The target was a DUF2470 domain-containing protein from Gemmatimonadota, possibly a single domain of a longer chain. Its binding site combined a helix, loops rich in aspartate, and a strand with backbone available for hydrogen bonding. The binder was a nanobody, numbered sequentially along its chain rather than by an antibody scheme.

Target sequence: MTTETTSALAPADVLAATRDFFLGDDRMVDAWVDTESDTHIAFCTFRGNLSVAAFPDPAGPDGTRIRVTTLREEGIVPRLLAYLALAHARPSNVGP

Starting nanobody: EVQLVESGGGLVQAGGSLRLSCAASGSTFSITSRRWYRQAPGKQRELVASIKRSGNTDYVDSVKGRFTISRDNAENTLYLQMNSLKPEDTAVYYCWDRRRGDYIYLYWGQGTQVTVSS

Backbone model:
């Protein structure tokens, strides 16, 4: 199963938030990082796997395209996308 | 607004130690999941260590046994103790914090340079 959407988060923020969703305090399922790069993070689970790719959206002026690919974790994808939709990147020290 | 301020970076010889600190302003009652990342020149930013609200920690393999993440909830401060430093640990180190409110707020510090000479 592959799902695509867009986000206002930069690719790095999408990937950091995805890691938090799977490995943070609010985790939905036990997962382990399999691989990761500047553009993706992939997890193994007991039941299967899930990967998230995040890259600049060539059709959009200021967005990121997110591609979620999964084996046997299709039920978690809507929750992951909702989590990413609630995420806002804030610089901690924004100066001139 | 939350500000994350890293400190404790510097120049150190291989085999030496540094302790990084990340103080969070504007946070008063709870510590969320917090992380240390690093980015070497020409390399991707990578996770180094994480600590969950429960206190459970995790580390990238290359630093296991050498680095220790910890926090002081009373001072709202995150630490990274770095021992047995190697030249490949040279990078800008960033703290990262997630806060939940009406939204999920993601914060990065501005970074502190760690340079390990051979």

All structures here were computed rather than measured, so every effect on binding is a prediction. Every swap was in the nanobody.

## Variant 1: Two arginines and an isoleucine

Arg35Lys and Arg98Ala replaced arginines that formed salt bridges with target Asp20 and, for Arg98, Asp26. Ile104Tyr replaced a CDR3 residue lying against target Tyr83, Leu86 and Ala87. Predicted affinity decreased, and no reliable pose emerged. Lost charge pairing or crowding by tyrosine could each have contributed.

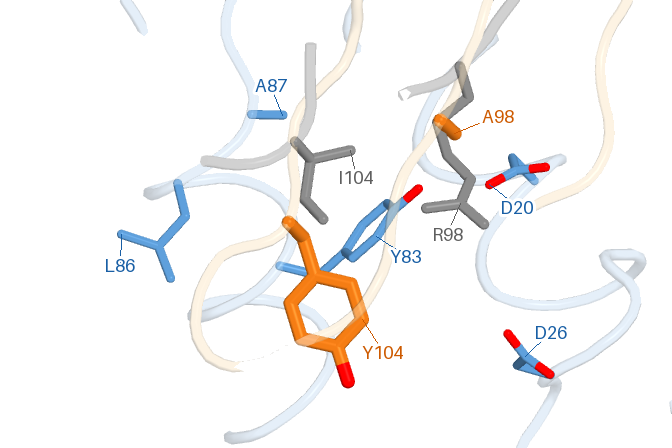
Ile104Tyr and Arg98Ala near target Asp20, Asp26, Tyr83 and Leu86, with old side chains gray, new ones orange and target residues blue. Only one of the repeated predictions is pictured each time, with dashes for its possible hydrogen bonds; the description keeps to bonds found in a majority of the models.

## Variant 2: Neighbors in CDR1

Thr32Ala and Ser33Leu changed residues that respectively grazed and hydrogen-bonded to target Asp25. The pair was expected to hurt binding, and the nanobody's placement became uncertain. Leucine may have been too bulky and greasy beside a carboxylate.

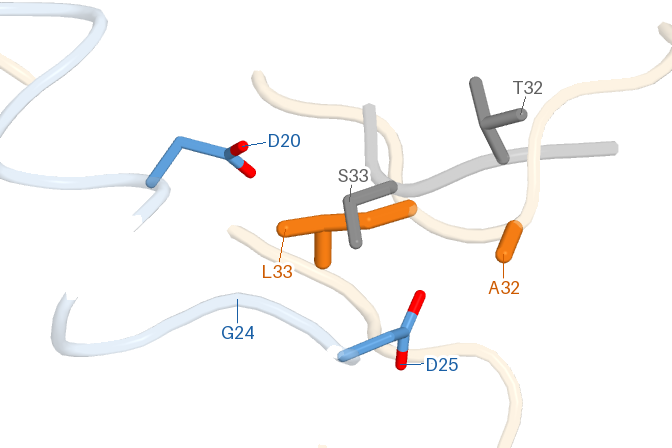
Ser33Leu and Thr32Ala near target Asp20, Gly24 and Asp25.

## Variant 3: An aspartate in CDR3

Asp102Val replaced a residue that only brushed target Leu86. The modelled interface improved, making this the best design so far. Valine touched Leu86 just as lightly, while nanobody Leu106 gained contact with target Asp13. Removing a negative charge may have suited the acidic site, or valine may have steadied the neighboring strand.

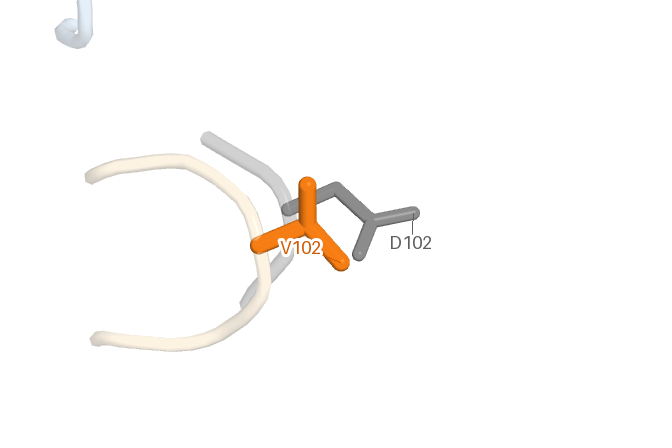
Asp102Val, with no target residue close enough to draw.

## Variant 4: Across CDR1 and CDR3

Thr32Tyr, at the fringe of target Asp25, came with Tyr105Val and Leu106Glu. Nanobody Tyr105 had rested on target His88 and Arg90, and Leu106 on target Asp13, Ala87 and His88. Predicted affinity fell sharply, leaving no dependable pose. One possible cause was glutamate bringing negative charge into a packed position beside target Asp13.

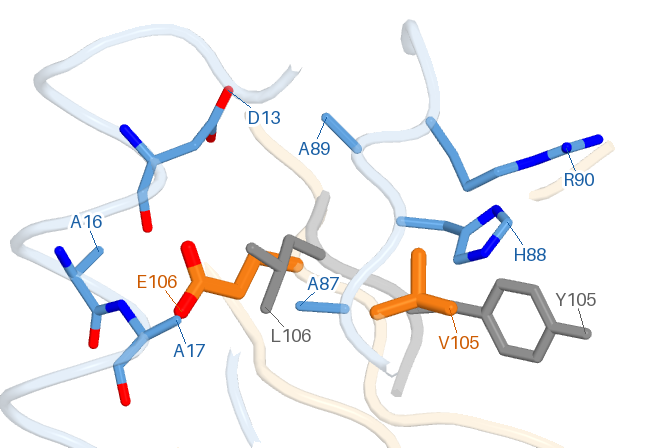
Leu106Glu and Tyr105Val near target Asp13, Ala87, His88 and Arg90.

## Variant 5: An arginine and a tryptophan

Arg53Gly removed a side chain lying against target Asp25, and Trp96Arg replaced a ring covering target Ala16 and Asp20. The modelled interface deteriorated badly, and its geometry was unresolved. Although arginine complements aspartate in charge, it may have been a poor substitute for tryptophan's broad, flat surface.

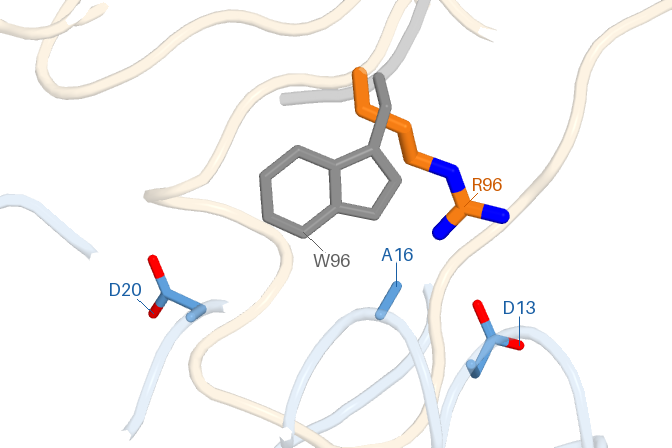
Trp96Arg near target Asp13, Ala16 and Asp20.

## Variant 6: Along the paired strand

Ile104Leu, Leu106Tyr and Tyr107Glu altered the stretch of CDR3 whose backbone paired with target Leu86, His88 and Arg90. Its side chains had also packed along that edge, Tyr107 against target Arg90. These swaps were expected to hurt greatly, and no convincing complex formed. Side-chain shape may have mattered for keeping the backbones aligned.

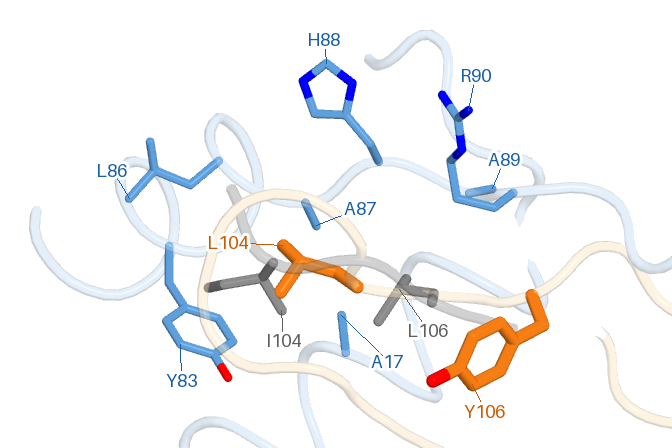
Leu106Tyr and Ile104Leu near target Ala17, Tyr83, Leu86 and Ala87.

## Variant 7: Polar and charged side chains

Ser54Asp changed a residue skimming target Asp25. Tyr103Arg and Ile104Thr replaced side chains that both leaned on target Leu86. A large decrease in predicted affinity followed, with no trustworthy pose. The CDR3 swaps gave up hydrophobic surface, while the new aspartate may have repelled target Asp25.

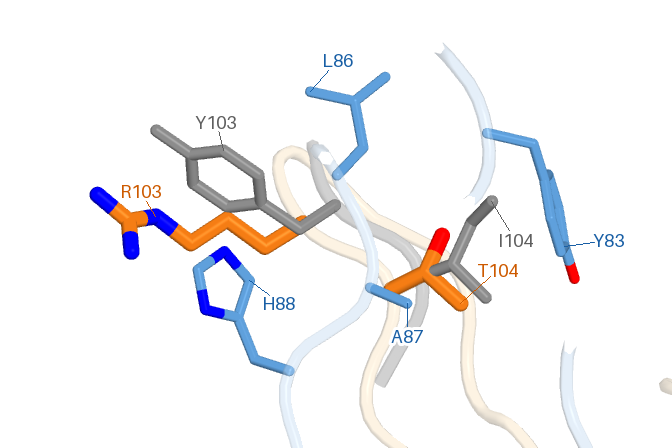
Ile104Thr and Tyr103Arg near target Tyr83, Leu86, Ala87 and His88.

## Variant 8: Positions 54 and 104

Ser54Ile sat at the margin of target Asp25, while Ile104Asp replaced the side chain nestled against target Tyr83, Leu86 and Ala87. The modelled interface deteriorated severely and had no settled arrangement. Burying a carboxylate in a hydrophobic patch is costly, a plausible explanation that this pair could not isolate.

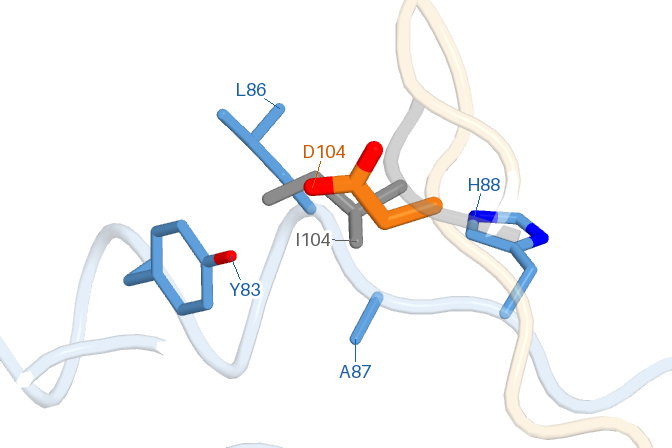
Ile104Asp near target Tyr83, Leu86, Ala87 and His88.

## Variant 9: Two tyrosines

Tyr105Phe and Tyr107Gly changed two rings that lay against target Arg90. Predicted affinity dropped steeply, and the nanobody could not be placed with confidence. Phenylalanine lost only a hydroxyl, whereas glycine lost the whole side chain and may have loosened the strand.

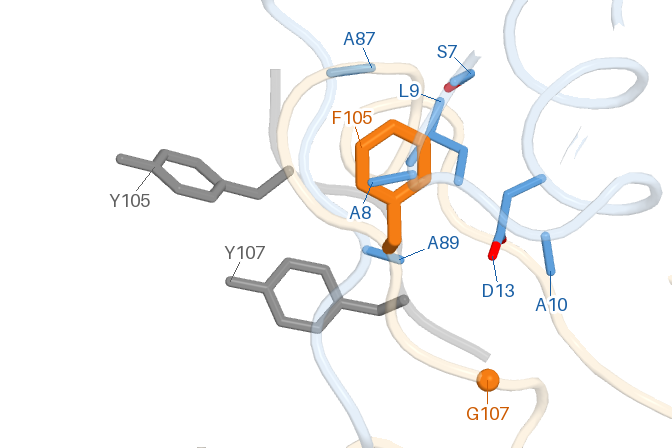
Tyr105Phe and Tyr107Gly near target Leu9, Asp13, Ala87 and Ala89.

## Variant 10: Smaller side chains in CDR1 and CDR2

Ser33Gly, Ser50Ala and Arg53Lys came together. Nanobody Ser33 by then only grazed target Asp25, Ser50 had no consistent contact, and Arg53 met Asp25 through packing and a backbone hydrogen bond. Predicted affinity increased, and this became the best design so far.

Lys53 kept both interactions, Gly33 made no lasting contact, and Ala50 brushed target Arg19. Nanobody Trp108 gained contact with target Ala12, while Arg35 lost its salt bridge to target Asp20. These small shifts did not clearly explain the gain.

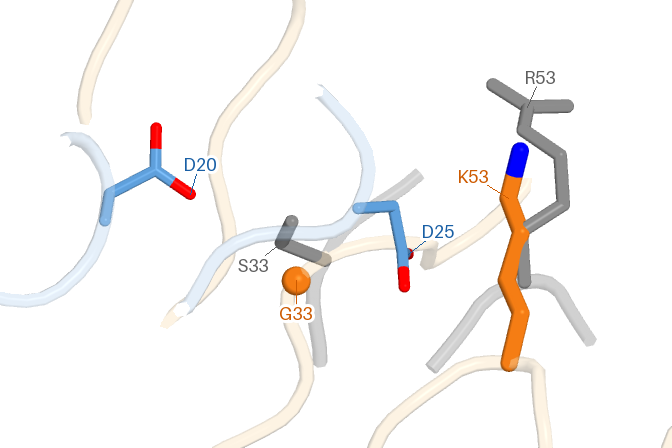
Arg53Lys and Ser33Gly near target Asp20 and Asp25.

## Variant 11: Around the periphery

Thr32Leu and Val102Asp changed residues in light contact with target Asp25 and Leu86, respectively, while Thr57Ile changed one with no steady partner. The combination was expected to hurt substantially and yielded no credible pose. Restoring aspartate undid the earlier gain at position 102, though leucine could also have contributed.

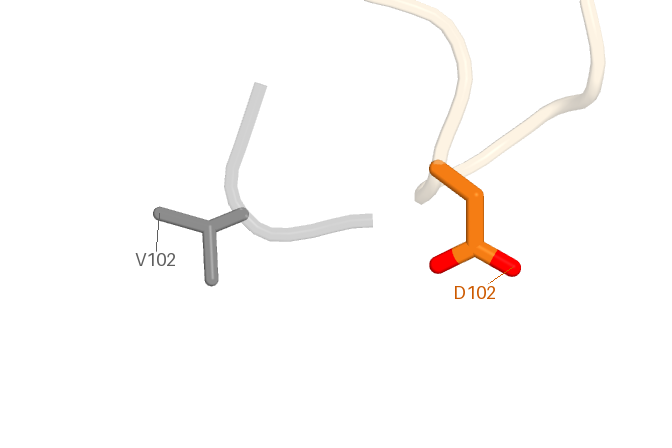
Val102Asp, with no target residue within drawing range.

## Variant 12: Positions 32, 35 and 106

Thr32Asn, beside target Asp25, accompanied Arg35Met and Leu106Glu. Nanobody Arg35 had hydrogen-bonded to the backbone of target Ala16, and Leu106 had packed on target Asp13, Ala87 and His88. The modelled interface deteriorated drastically, its pose left in doubt. Methionine could not donate that hydrogen bond, and glutamate may again have repelled target Asp13.

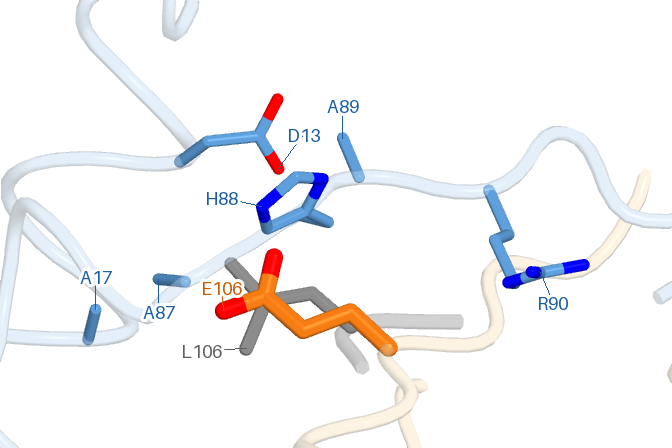
Leu106Glu near target Asp13, Ala17, Ala87 and His88.

## Variant 13: A ring at position 106

Leu106Phe alone replaced the leucine between target Asp13 on the helix and Ala87 and His88 on the strand. Predicted affinity decreased sharply, with no reliable pose. Since phenylalanine is also hydrophobic, size or shape was the likely problem. Together with the tyrosine and glutamate variants, this suggested a space closely fitted to leucine.

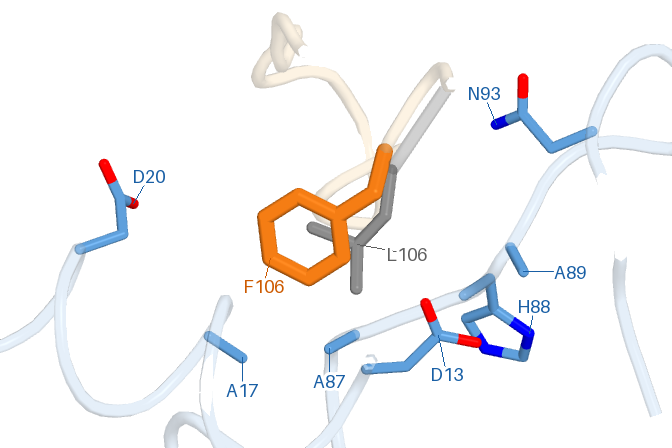
Leu106Phe near target Asp13, Ala17, Ala87 and His88.

## Variant 14: An asparagine in CDR2

Asn56Ser changed a residue with no regular target contact. Predicted affinity stayed about level, and the swap was not kept. Serine also found no partner, which probably explained the indifference, although nanobody Gly109 gained a backbone hydrogen bond to target Ser92.

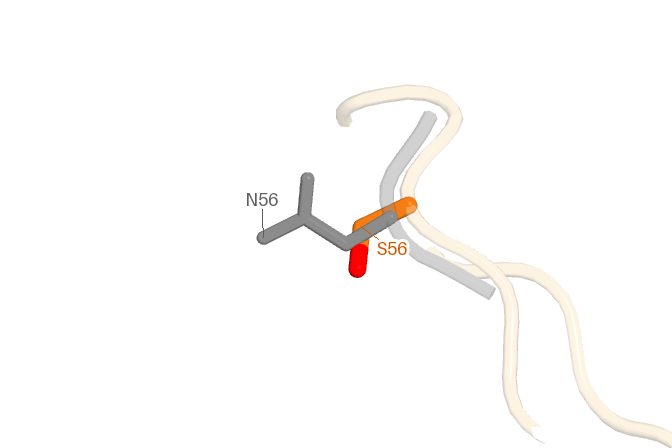
Asn56Ser, with no target residue near enough to show.

## Variant 15: A charge reversal in CDR2

Lys52Glu was paired with Thr57Ile, at a position without steady contact. Nanobody Lys52 had packed on target Leu23 and hydrogen-bonded to its backbone, but sat near the like charge of target Arg27. The modelled interface improved, giving a new best design so far.

Glu52 still touched target Leu23 and formed a salt bridge with target Arg19. Ile57 stayed clear, and nanobody Gln44 gained a hydrogen bond to the backbone of target Asp38. Trading repulsion for attraction was the likeliest reason, though neither swap was tried alone.

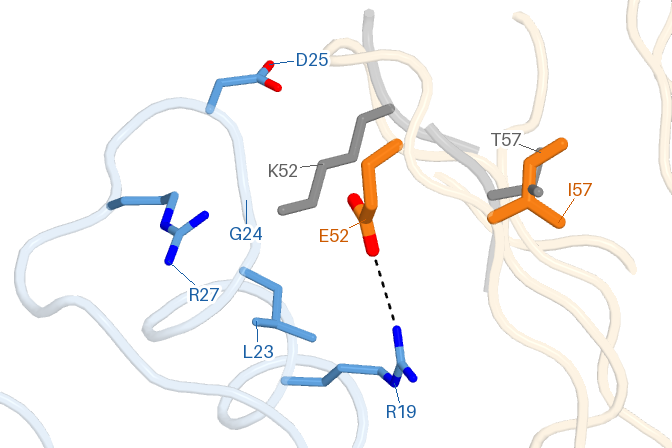
Lys52Glu and Thr57Ile near target Arg19, Leu23 and Arg27.

## Variant 16: Histidine at position 53

Lys53His replaced a lysine that by then formed a salt bridge with target Asp25. Predicted affinity was essentially unchanged, so lysine stayed. Histidine hydrogen-bonded to Asp25 and also packed on target Gly24, perhaps offsetting the lost charge pair.

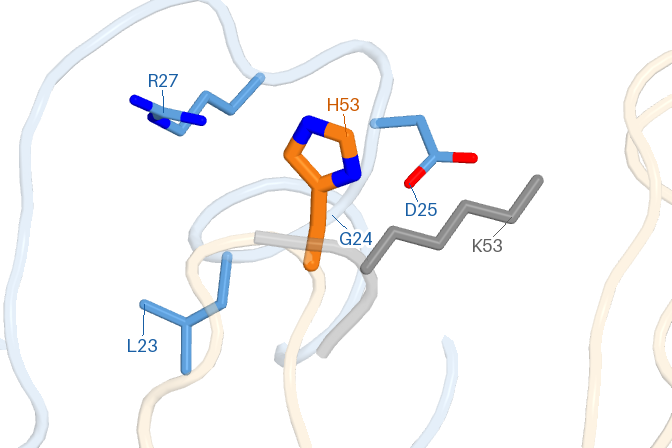
Lys53His near target Leu23, Gly24, Asp25 and Arg27.

## What the predictions favor

The best design overall was variant 15, carrying Ser33Gly, Ser50Ala, Lys52Glu, Arg53Lys, Thr57Ile and Asp102Val. Its predicted binding was far better than the starting nanobody's, although its modelled interface was only moderately confident.

Final nanobody: EVQLVESGGGLVQAGGSLRLSCAASGSTFSITGRRWYRQAPGKQRELVAAIEKSGNIDYVDSVKGRFTISRDNAENTLYLQMNSLKPEDTAVYYCWDRRRGVYIYLYWGQGTQVTVSS

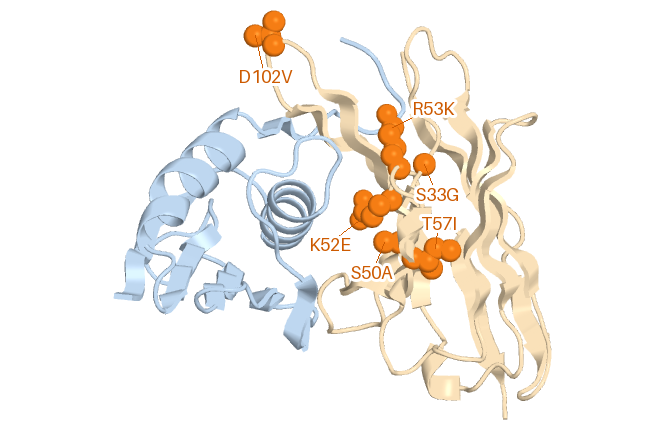
The final complex, with the target pale blue, the nanobody pale orange and side chains that differ from the start as orange spheres.

The predictions favored a CDR3 whose backbone paired with target Leu86, His88 and Arg90, with nanobody Ile104 and Leu106 providing aliphatic packing. Tyrosines at 103, 105 and 107 flanked them, and Trp96 covered the target helix. Of these, only Leu106 was changed in isolation.

Charge preferences appeared local. Nanobody Arg34, Lys53, Arg98 and Arg100 met the acidic patch of target Asp20, Asp25 and Asp26, with histidine a comparable option at 53. Nanobody Glu52 and Asp58 paired with target Arg19, while Arg35 bonded to the helix backbone.

The predictions argued most directly against phenylalanine at nanobody position 106 and aspartate at 102, where valine was preferred. More tentatively, they favored keeping position 33 small and avoiding charged or polar side chains at 104 and 106.